Q: What is the target, and where does the binder sit?

A: It is a THUMP-like domain-containing protein from Propionibacteriaceae. A nanobody is modelled against a site formed by strands, nearby loops and a helix. All structures and binding effects here are computed, not measured.

Q: The target sequence is: MAAPQAFVYEPDGAVVRAGLTDELARLLRADRLDAHAAYLTAPHHLPTPFAEAFAVSEVLPFDEKALRAWVRERGVGTLEIKKRGLDVDPAALRRRLKPKGRAAATLILTPSPSGALALVCSRA

The starting nanobody is: QVQLVESGGGLVRTGGSLRLSCAASGSTSGIIYMKWYRQAPGLQREWIATIASSGKEDYASSVEGRFTGSRENEETVYLYLNNLEPEDTAVYYCEVFNLREFQYYWGQGTQVTVSS

A model of the two together, with the target as the first chain:
């Protein structure tokens, strides 16, 4: 396992259902972000049909007050929230974050050994 | 712990240019982005740029097209300030979030003053 690096990979659902996430990690030379959530991270971008790659811009603690402040600071109005391994309703969270601006952003929510995180990212 | 040091500020005339730098030291492993903020007297800090090791660069609309960031290495980033205007006068800060400690770190800031 590793802390978030420059890139995060979301394995295709078929890969996860087949139990092949660790095989994909070896192919990508990537590490899991958490033992139980199927996100991988690496310092490099390696294109693959088996995962969607995201370039990380910053990392926030998963804390609703911090996220709302960030959304306001960045003027985000179009907010995509992705998650695995957390008991979070993305639609309800998005509404509570009050995205009213003109910018677009993607957040990936993930557990990690040091606590739940929100990764600000974009498709690589 | 992380220490951040900004430098490169100074006095310039309207239309001038400066290069700011942010250098991190201490427990810097895993730093994958640095953010730039500025604070003019009597105002709240304003986010102006994020420079990530992924190659992503994000800018506030107030500075987009005039300011350009670059990452020298894992511990040092620059911010090139071009076509400076008096409203750009502020103390410029860099910031990181330390995942191990769940704590933000800020530098002491570097003053930029733009005269007419």
């Amino acid at each position: 396992m590793a802390a978030p690096q420059a890139f995060v990979y979301e394995p295709d659902g078929a890969v996860v259902r087949a139990g092949l996430t660790d095989e994909l990690a070896r192919l990508l030379r990537a590490d899991r972000l958490d033992a139980h959530a199927a996100y991988l991270t690496a310092p490099h971008h390696l294109p693959t049909p088996f995962a969607e790659a995201f370039a990380v811009s910053e990392v926030l603690p998963f804390d609703e007050k911090a996220l709302r402040a960030w959304v306001r600071e960045r003027g985000v109005g179009t907010l995509e929230i992705k998650k695995r391994g957390l008991d979070v309703d993305p639609a309800a969270l998005r509404r509570r974050l009050k995205p009213k601006g003109r910018a677009a952003a993607t957040l990936i929510l993930t557990p990690s050994p040091s606590g739940a995180l929100a990764l600000v990212c974009s498709r690589a | 712990q992380v220490q951040l040091v900004e430098s490169g500020g100074g006095l310039v005339r309207t239309g001038g240019s400066l290069r700011l730098s942010c250098a991190a030291s201490g427990s810097t492993s895993g730093i994958i982005y640095m953010k730039w903020y500025r604070q003019a007297p009597g105002l709240q800090r304003e986010w102006i740029a994020t420079i990530a090791s992924s190659g992503k660069e994000d800018y506030a609309s107030s500075v987009e097209g005039r300011f350009t960031g670059s990452r020298e290495n894992e511990e040092t980033v620059y911010l090139y300030l071009n076509n400076l205007e008096p409203e750009d006068t502020a103390v410029y800060y860099c910031e990181v979030f330390n995942l191990r400690e769940f704590q933000y770190y800020w530098g002491q800031g570097t003053q930029v003053t733009v005269s007419s």

Numbering is sequential along each chain, not by an antibody scheme. What does Y33R in CDR1 do?

A: Predicted affinity falls sharply. Y33 lies against target S57, E58 and V59 and hydrogen-bonds to the V59 backbone. With arginine, the candidate has no reliable placement, suggesting that a flexible, charged chain cannot replace the ring.

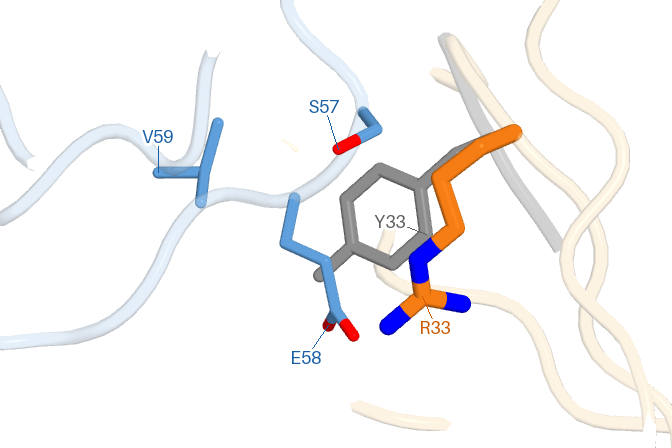
Y33R beside target S57, E58 and V59, with the old side chain gray, the new one orange and target residues blue. Dashes in these pictures mark polar contacts in a single prediction; the text counts only contacts that most of the models share.

Q: And D58S in CDR2?

A: Predicted binding is weaker. Aspartate only grazes target S57, and serine only grazes target R74, so the contacts leave this unexplained.

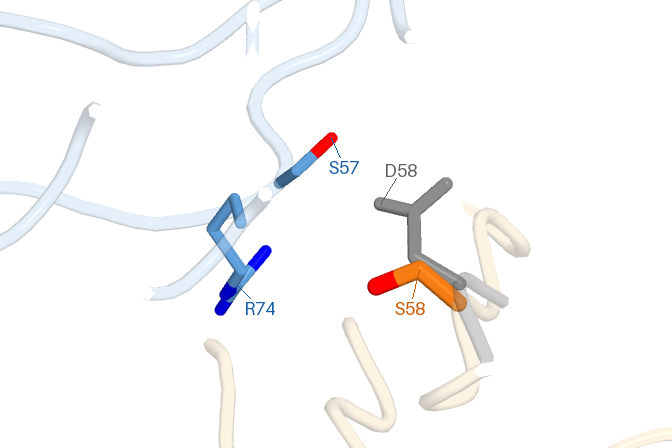
D58S with target S57 and R74.

Q: What about K56I, also in CDR2?

A: Predicted affinity rises, and this candidate becomes the baseline on which further swaps are made. Lysine's hydrogen bond to target S122 gives way to packing against target A55 and S57, which seems to suit a branched hydrophobic residue. Binder K35 also gains a salt bridge to target E73.

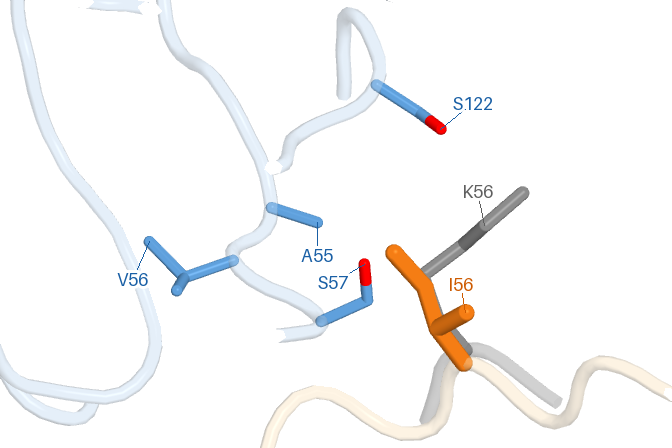
K56I with target A55, S57 and S122.

Q: And I56Y at that same position?

A: Predicted binding is much weaker. Tyrosine keeps target S57 but loses A55, perhaps because its ring fits less snugly. A new salt bridge from binder D58 to target R74 does not compensate.

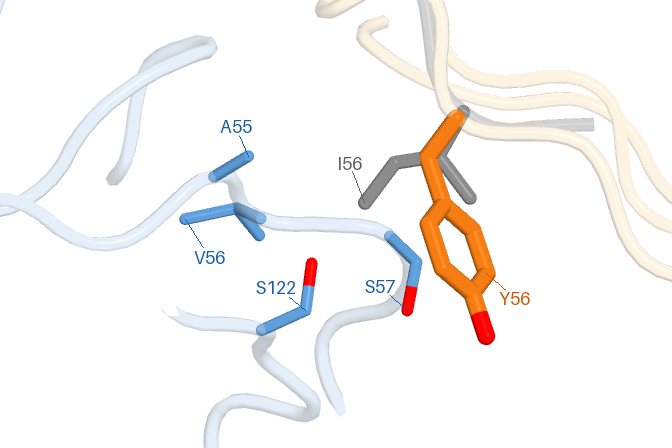
I56Y with target A55, S57 and S122.

Q: How does Y33G fare in CDR1?

A: The predicted effect is negative. Glycine, lacking a side chain, makes no lasting contact with the strand that tyrosine covered. Polar links from binder K35 and Y37 to target E73 also disappear, so the ring may help position its neighbours.

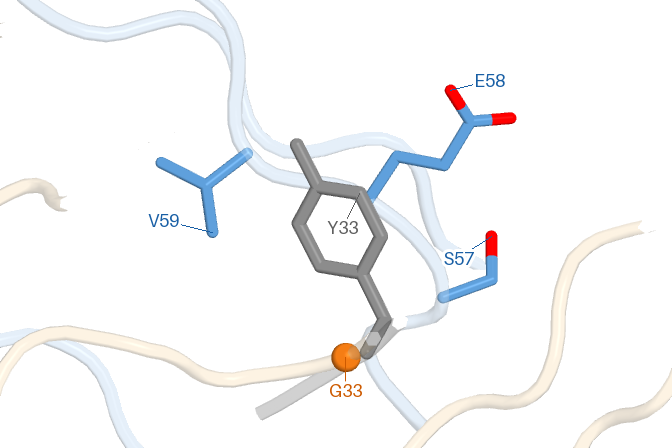
Y33G with target S57, E58 and V59.

Q: And Y33F?

A: Predicted binding is essentially unchanged, and Y33 stays. Phenylalanine covers the same three target residues without the hydrogen bond to V59, which suggests the ring matters more than the hydroxyl.

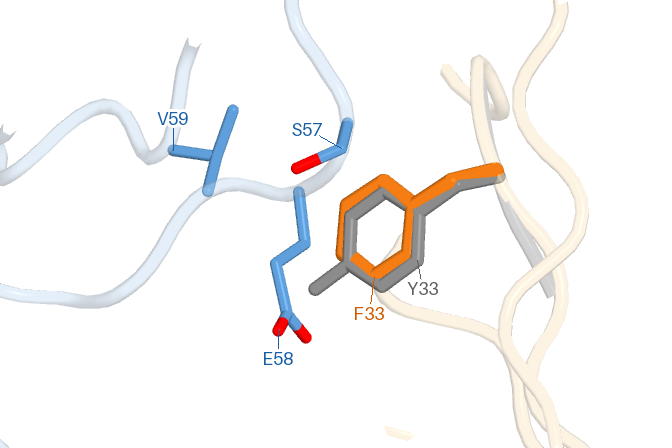
Y33F with target S57, E58 and V59.

Q: What happens with L99V in CDR3?

A: Predicted binding is stronger, so the baseline now carries K56I and L99V. Valine keeps leucine's contacts with target P4 and V59, adds L117, and forms a backbone hydrogen bond to S114. Binder I32 and F97 gain packing too. The shorter side chain may let the loop settle closer.

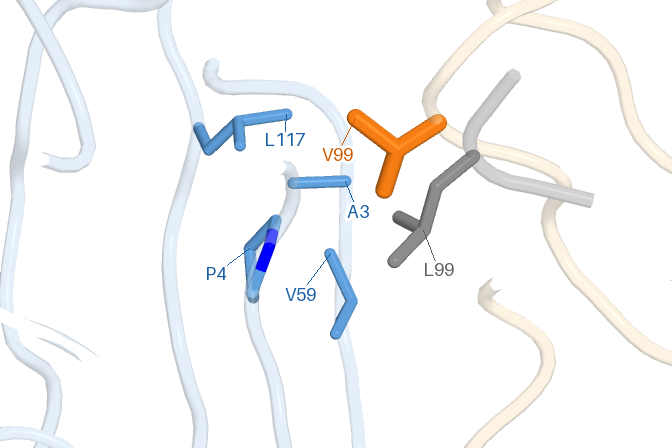
L99V with target P4, V59 and L117.

Q: What about D58W in CDR2?

A: Predicted affinity falls steeply. In this baseline, D58 forms a salt bridge with target R74. Tryptophan rests against target R74 and A105 instead, apparently a poor exchange for the charge pairing.

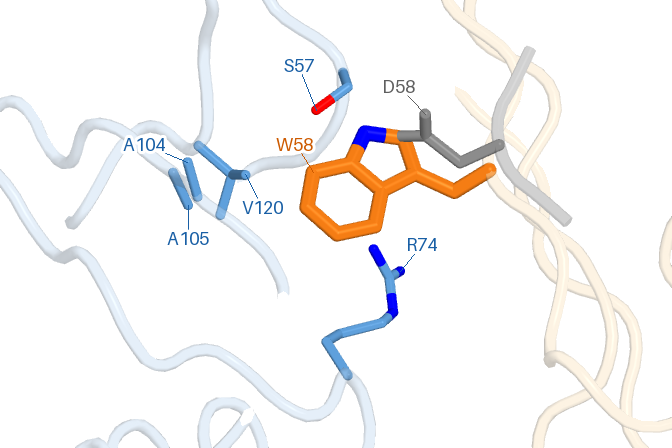
D58W with target R74 and A105.

Q: And S54W in the same loop?

A: This candidate is far less likely to bind, by the model. Tryptophan retains target A6 and the hydrogen bond to the V56 backbone, trading A55 for Q5. However, binder I32 and Y33 both lose packing, as though its bulk displaces CDR1.

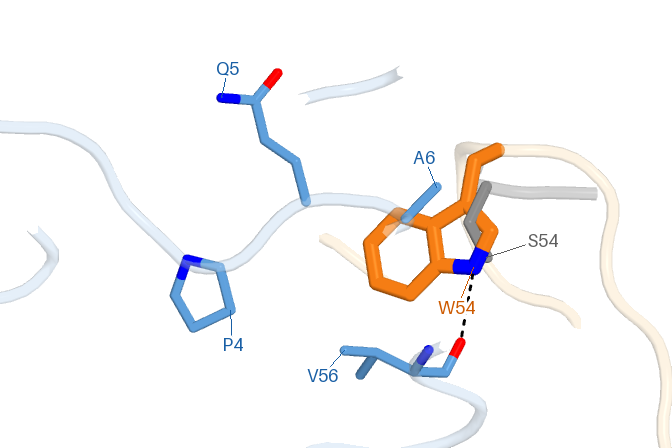
S54W with target Q5, A6 and V56, the old binder overlaid on the new pose.

Q: What does F102Y do in CDR3?

A: Predicted affinity holds about level, and F102 stays. Either ring lies against target P61, S114, G115 and L117. Tyrosine adds hydrogen bonds to the target backbone at F62 and A116, which may merely repay the cost of taking its hydroxyl out of water.

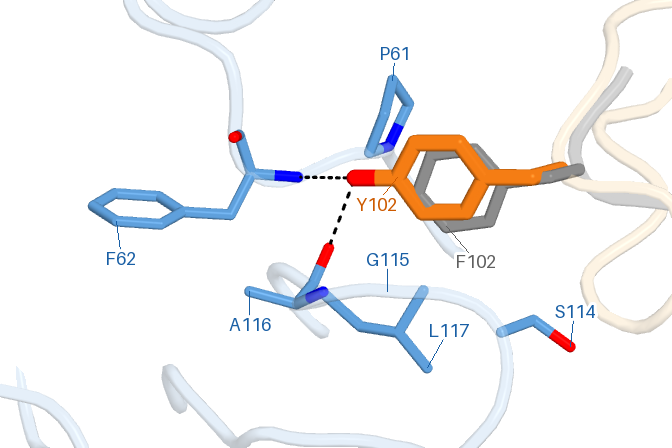
F102Y with target P61, F62, A116 and L117.

Q: And I32M in CDR1?

A: Predicted binding is reduced. Both side chains touch target P4, Q5, V56 and V59, but binder F97 loses target L60, and binder V99 loses target S114 and L117. The longer methionine may shift how CDR3 sits.

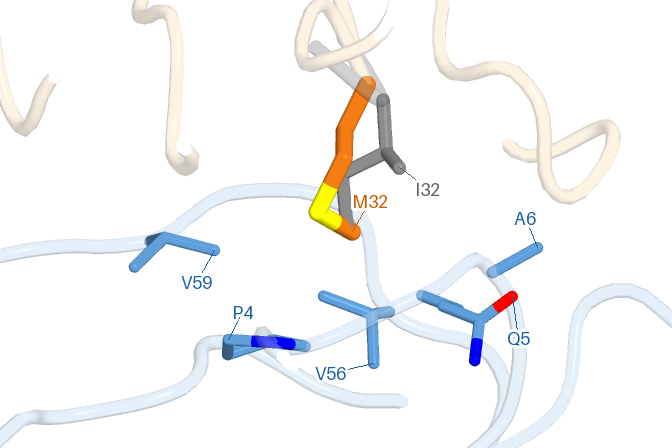
I32M with target P4, Q5, V56 and V59.

Q: Next door, what about Y33L?

A: The predicted effect is strongly negative. Leucine touches only target E58, giving up S57, V59 and the backbone hydrogen bond. Hydrophobicity alone seems insufficient, though the contacts do not explain why it fares worse than glycine.

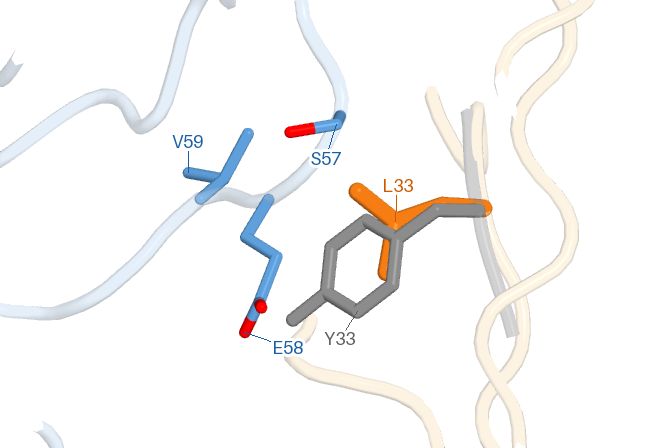
Y33L with target S57, E58 and V59.

Q: How does F102D fare in CDR3?

A: Predicted binding is greatly reduced, and no dependable complex emerges. The swap removes the ring from target P61, S114, G115 and L117, and a small charged group is probably ill suited to that largely nonpolar patch.

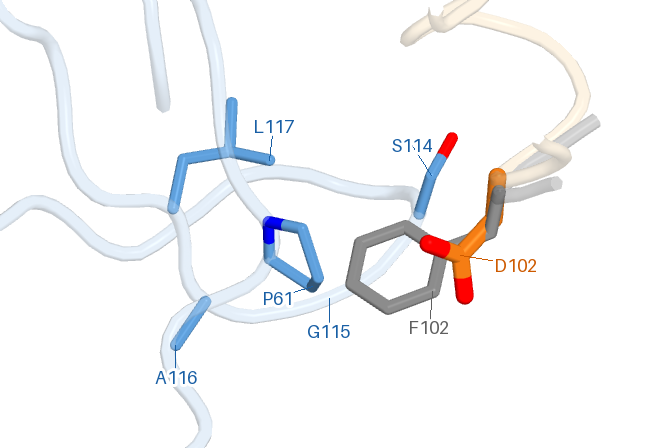
F102D overlaid on the earlier design's pose, with target P61, S114, G115 and L117.

Q: And Y104H, further along CDR3?

A: Predicted binding hardly changes, so Y104 remains. Tyrosine rests on target P61, whereas histidine just brushes it, suggesting a peripheral contact.

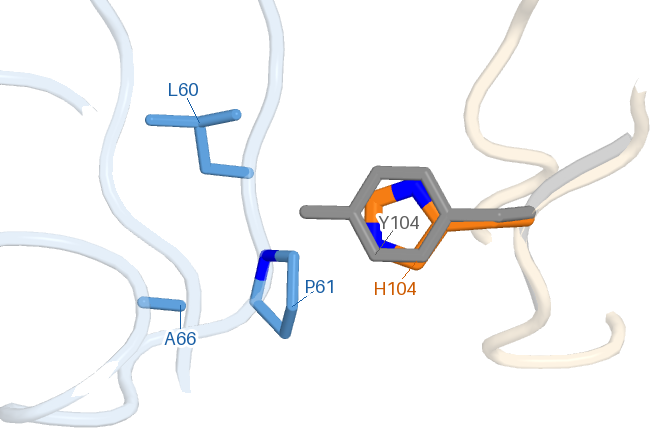
Y104H with target L60, P61 and A66.

Q: What about I32E in CDR1?

A: Predicted affinity drops heavily. Glutamate keeps target Q5 but loses P4, V56 and V59, nonpolar side chains that presumably offer its charge nothing.

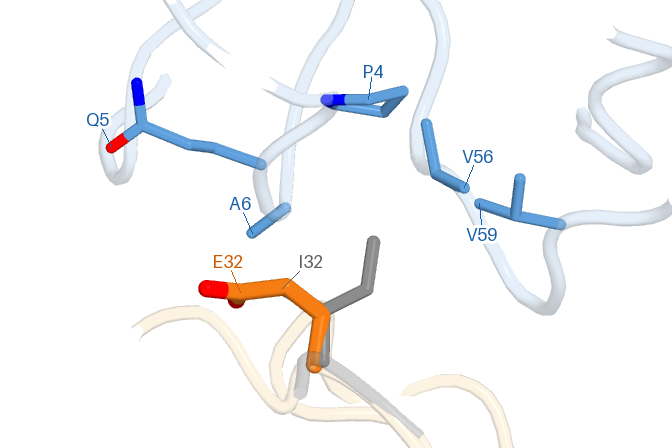
I32E with target P4, Q5, V56 and V59.

Q: What does T50Y do in CDR2?

A: Predicted binding is far weaker. Threonine touches target E58, and tyrosine adds packing and a hydrogen bond to the backbone at target V59. Yet binder I32 loses target Q5 and V56, and binder Y33 loses target S57. The ring appears to gain contacts at its neighbours' expense.

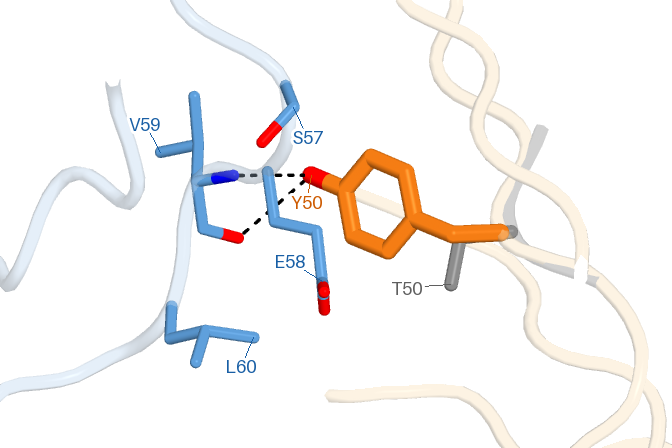
T50Y with target E58 and V59, the old binder overlaid on the new pose.

Q: And A52Q nearby?

A: By the model, this candidate is much less likely to bind, and its placement is uncertain. Alanine sits directly against target S57, where there may be no room for glutamine.

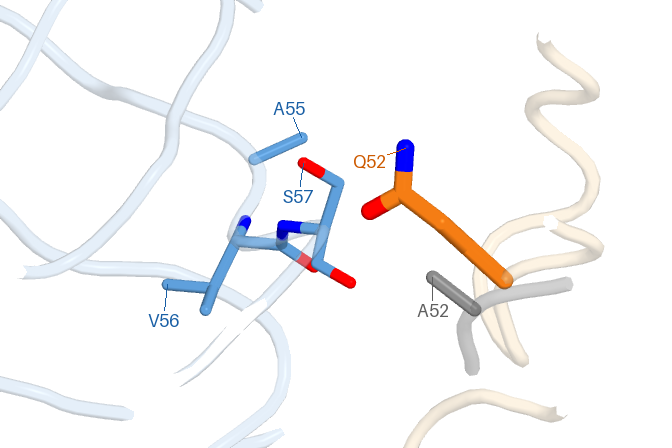
A52Q with target A55, V56 and S57.

Q: What about T50W?

A: Predicted affinity falls a long way, with no convincing docked arrangement. As with tyrosine, the space threonine fills beside target E58 is probably too tight for a ring.

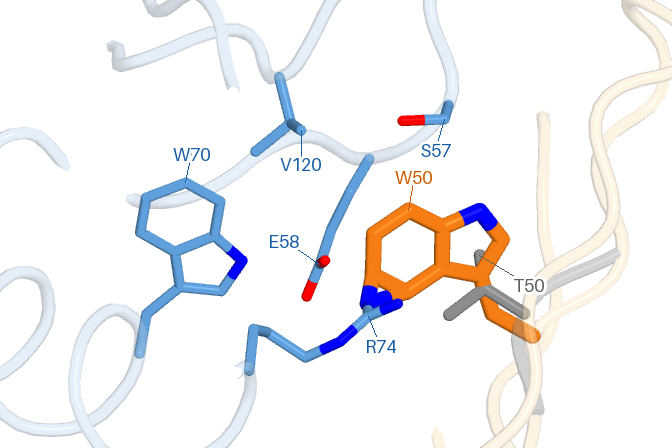
T50W with target E58, W70 and R74.

Q: And I56V in CDR2?

A: The predicted effect is roughly neutral, and I56 is kept. Valine holds target S57 and loses A55. Tyrosine lost that contact too and fared far worse, so compact shape may matter more than touching A55.

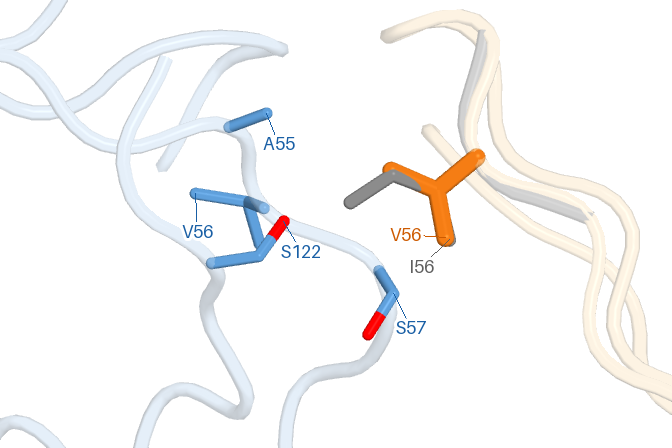
I56V with target A55, S57 and S122.

Q: Which design comes out best overall?

A: The one carrying K56I and L99V. Its predicted binding is much stronger than the starting nanobody's, and its interface is modelled with confidence.

Its sequence is: QVQLVESGGGLVRTGGSLRLSCAASGSTSGIIYMKWYRQAPGLQREWIATIASSGIEDYASSVEGRFTGSRENEETVYLYLNNLEPEDTAVYYCEVFNVREFQYYWGQGTQVTVSS

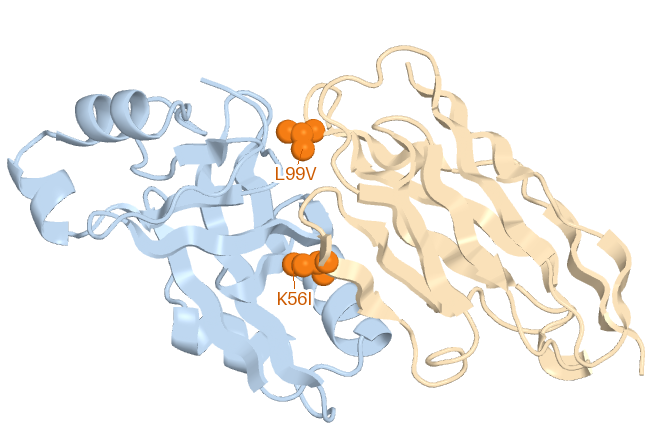
The final complex, with the target pale blue, the binder pale orange and the K56I and L99V side chains as orange spheres.

Q: So what does this target want from a binder?

A: The predictions favor aromatic rings at binder positions 33 and 102, the first over the target's S57 to V59 strand and the second against its P61 and L117 patch. Phenylalanine or tyrosine serves at either. They also favor compact, branched hydrophobic residues: isoleucine at 32, isoleucine or valine at 56, and valine at 99.

Toward the target helix, the favored residue at binder position 58 is aspartate, paired with target R74. Binder K35, Y37 and W47 also meet that helix, though no swap tests them.

In CDR2, the predictions favor keeping T50, A52 and S54 small. They argue against bulk there or at 56, and against the charged replacements tried at 32, 33 and 102. Extra hydrogen bonds alone do not ensure stronger predicted binding, especially when neighbouring residues lose their packing.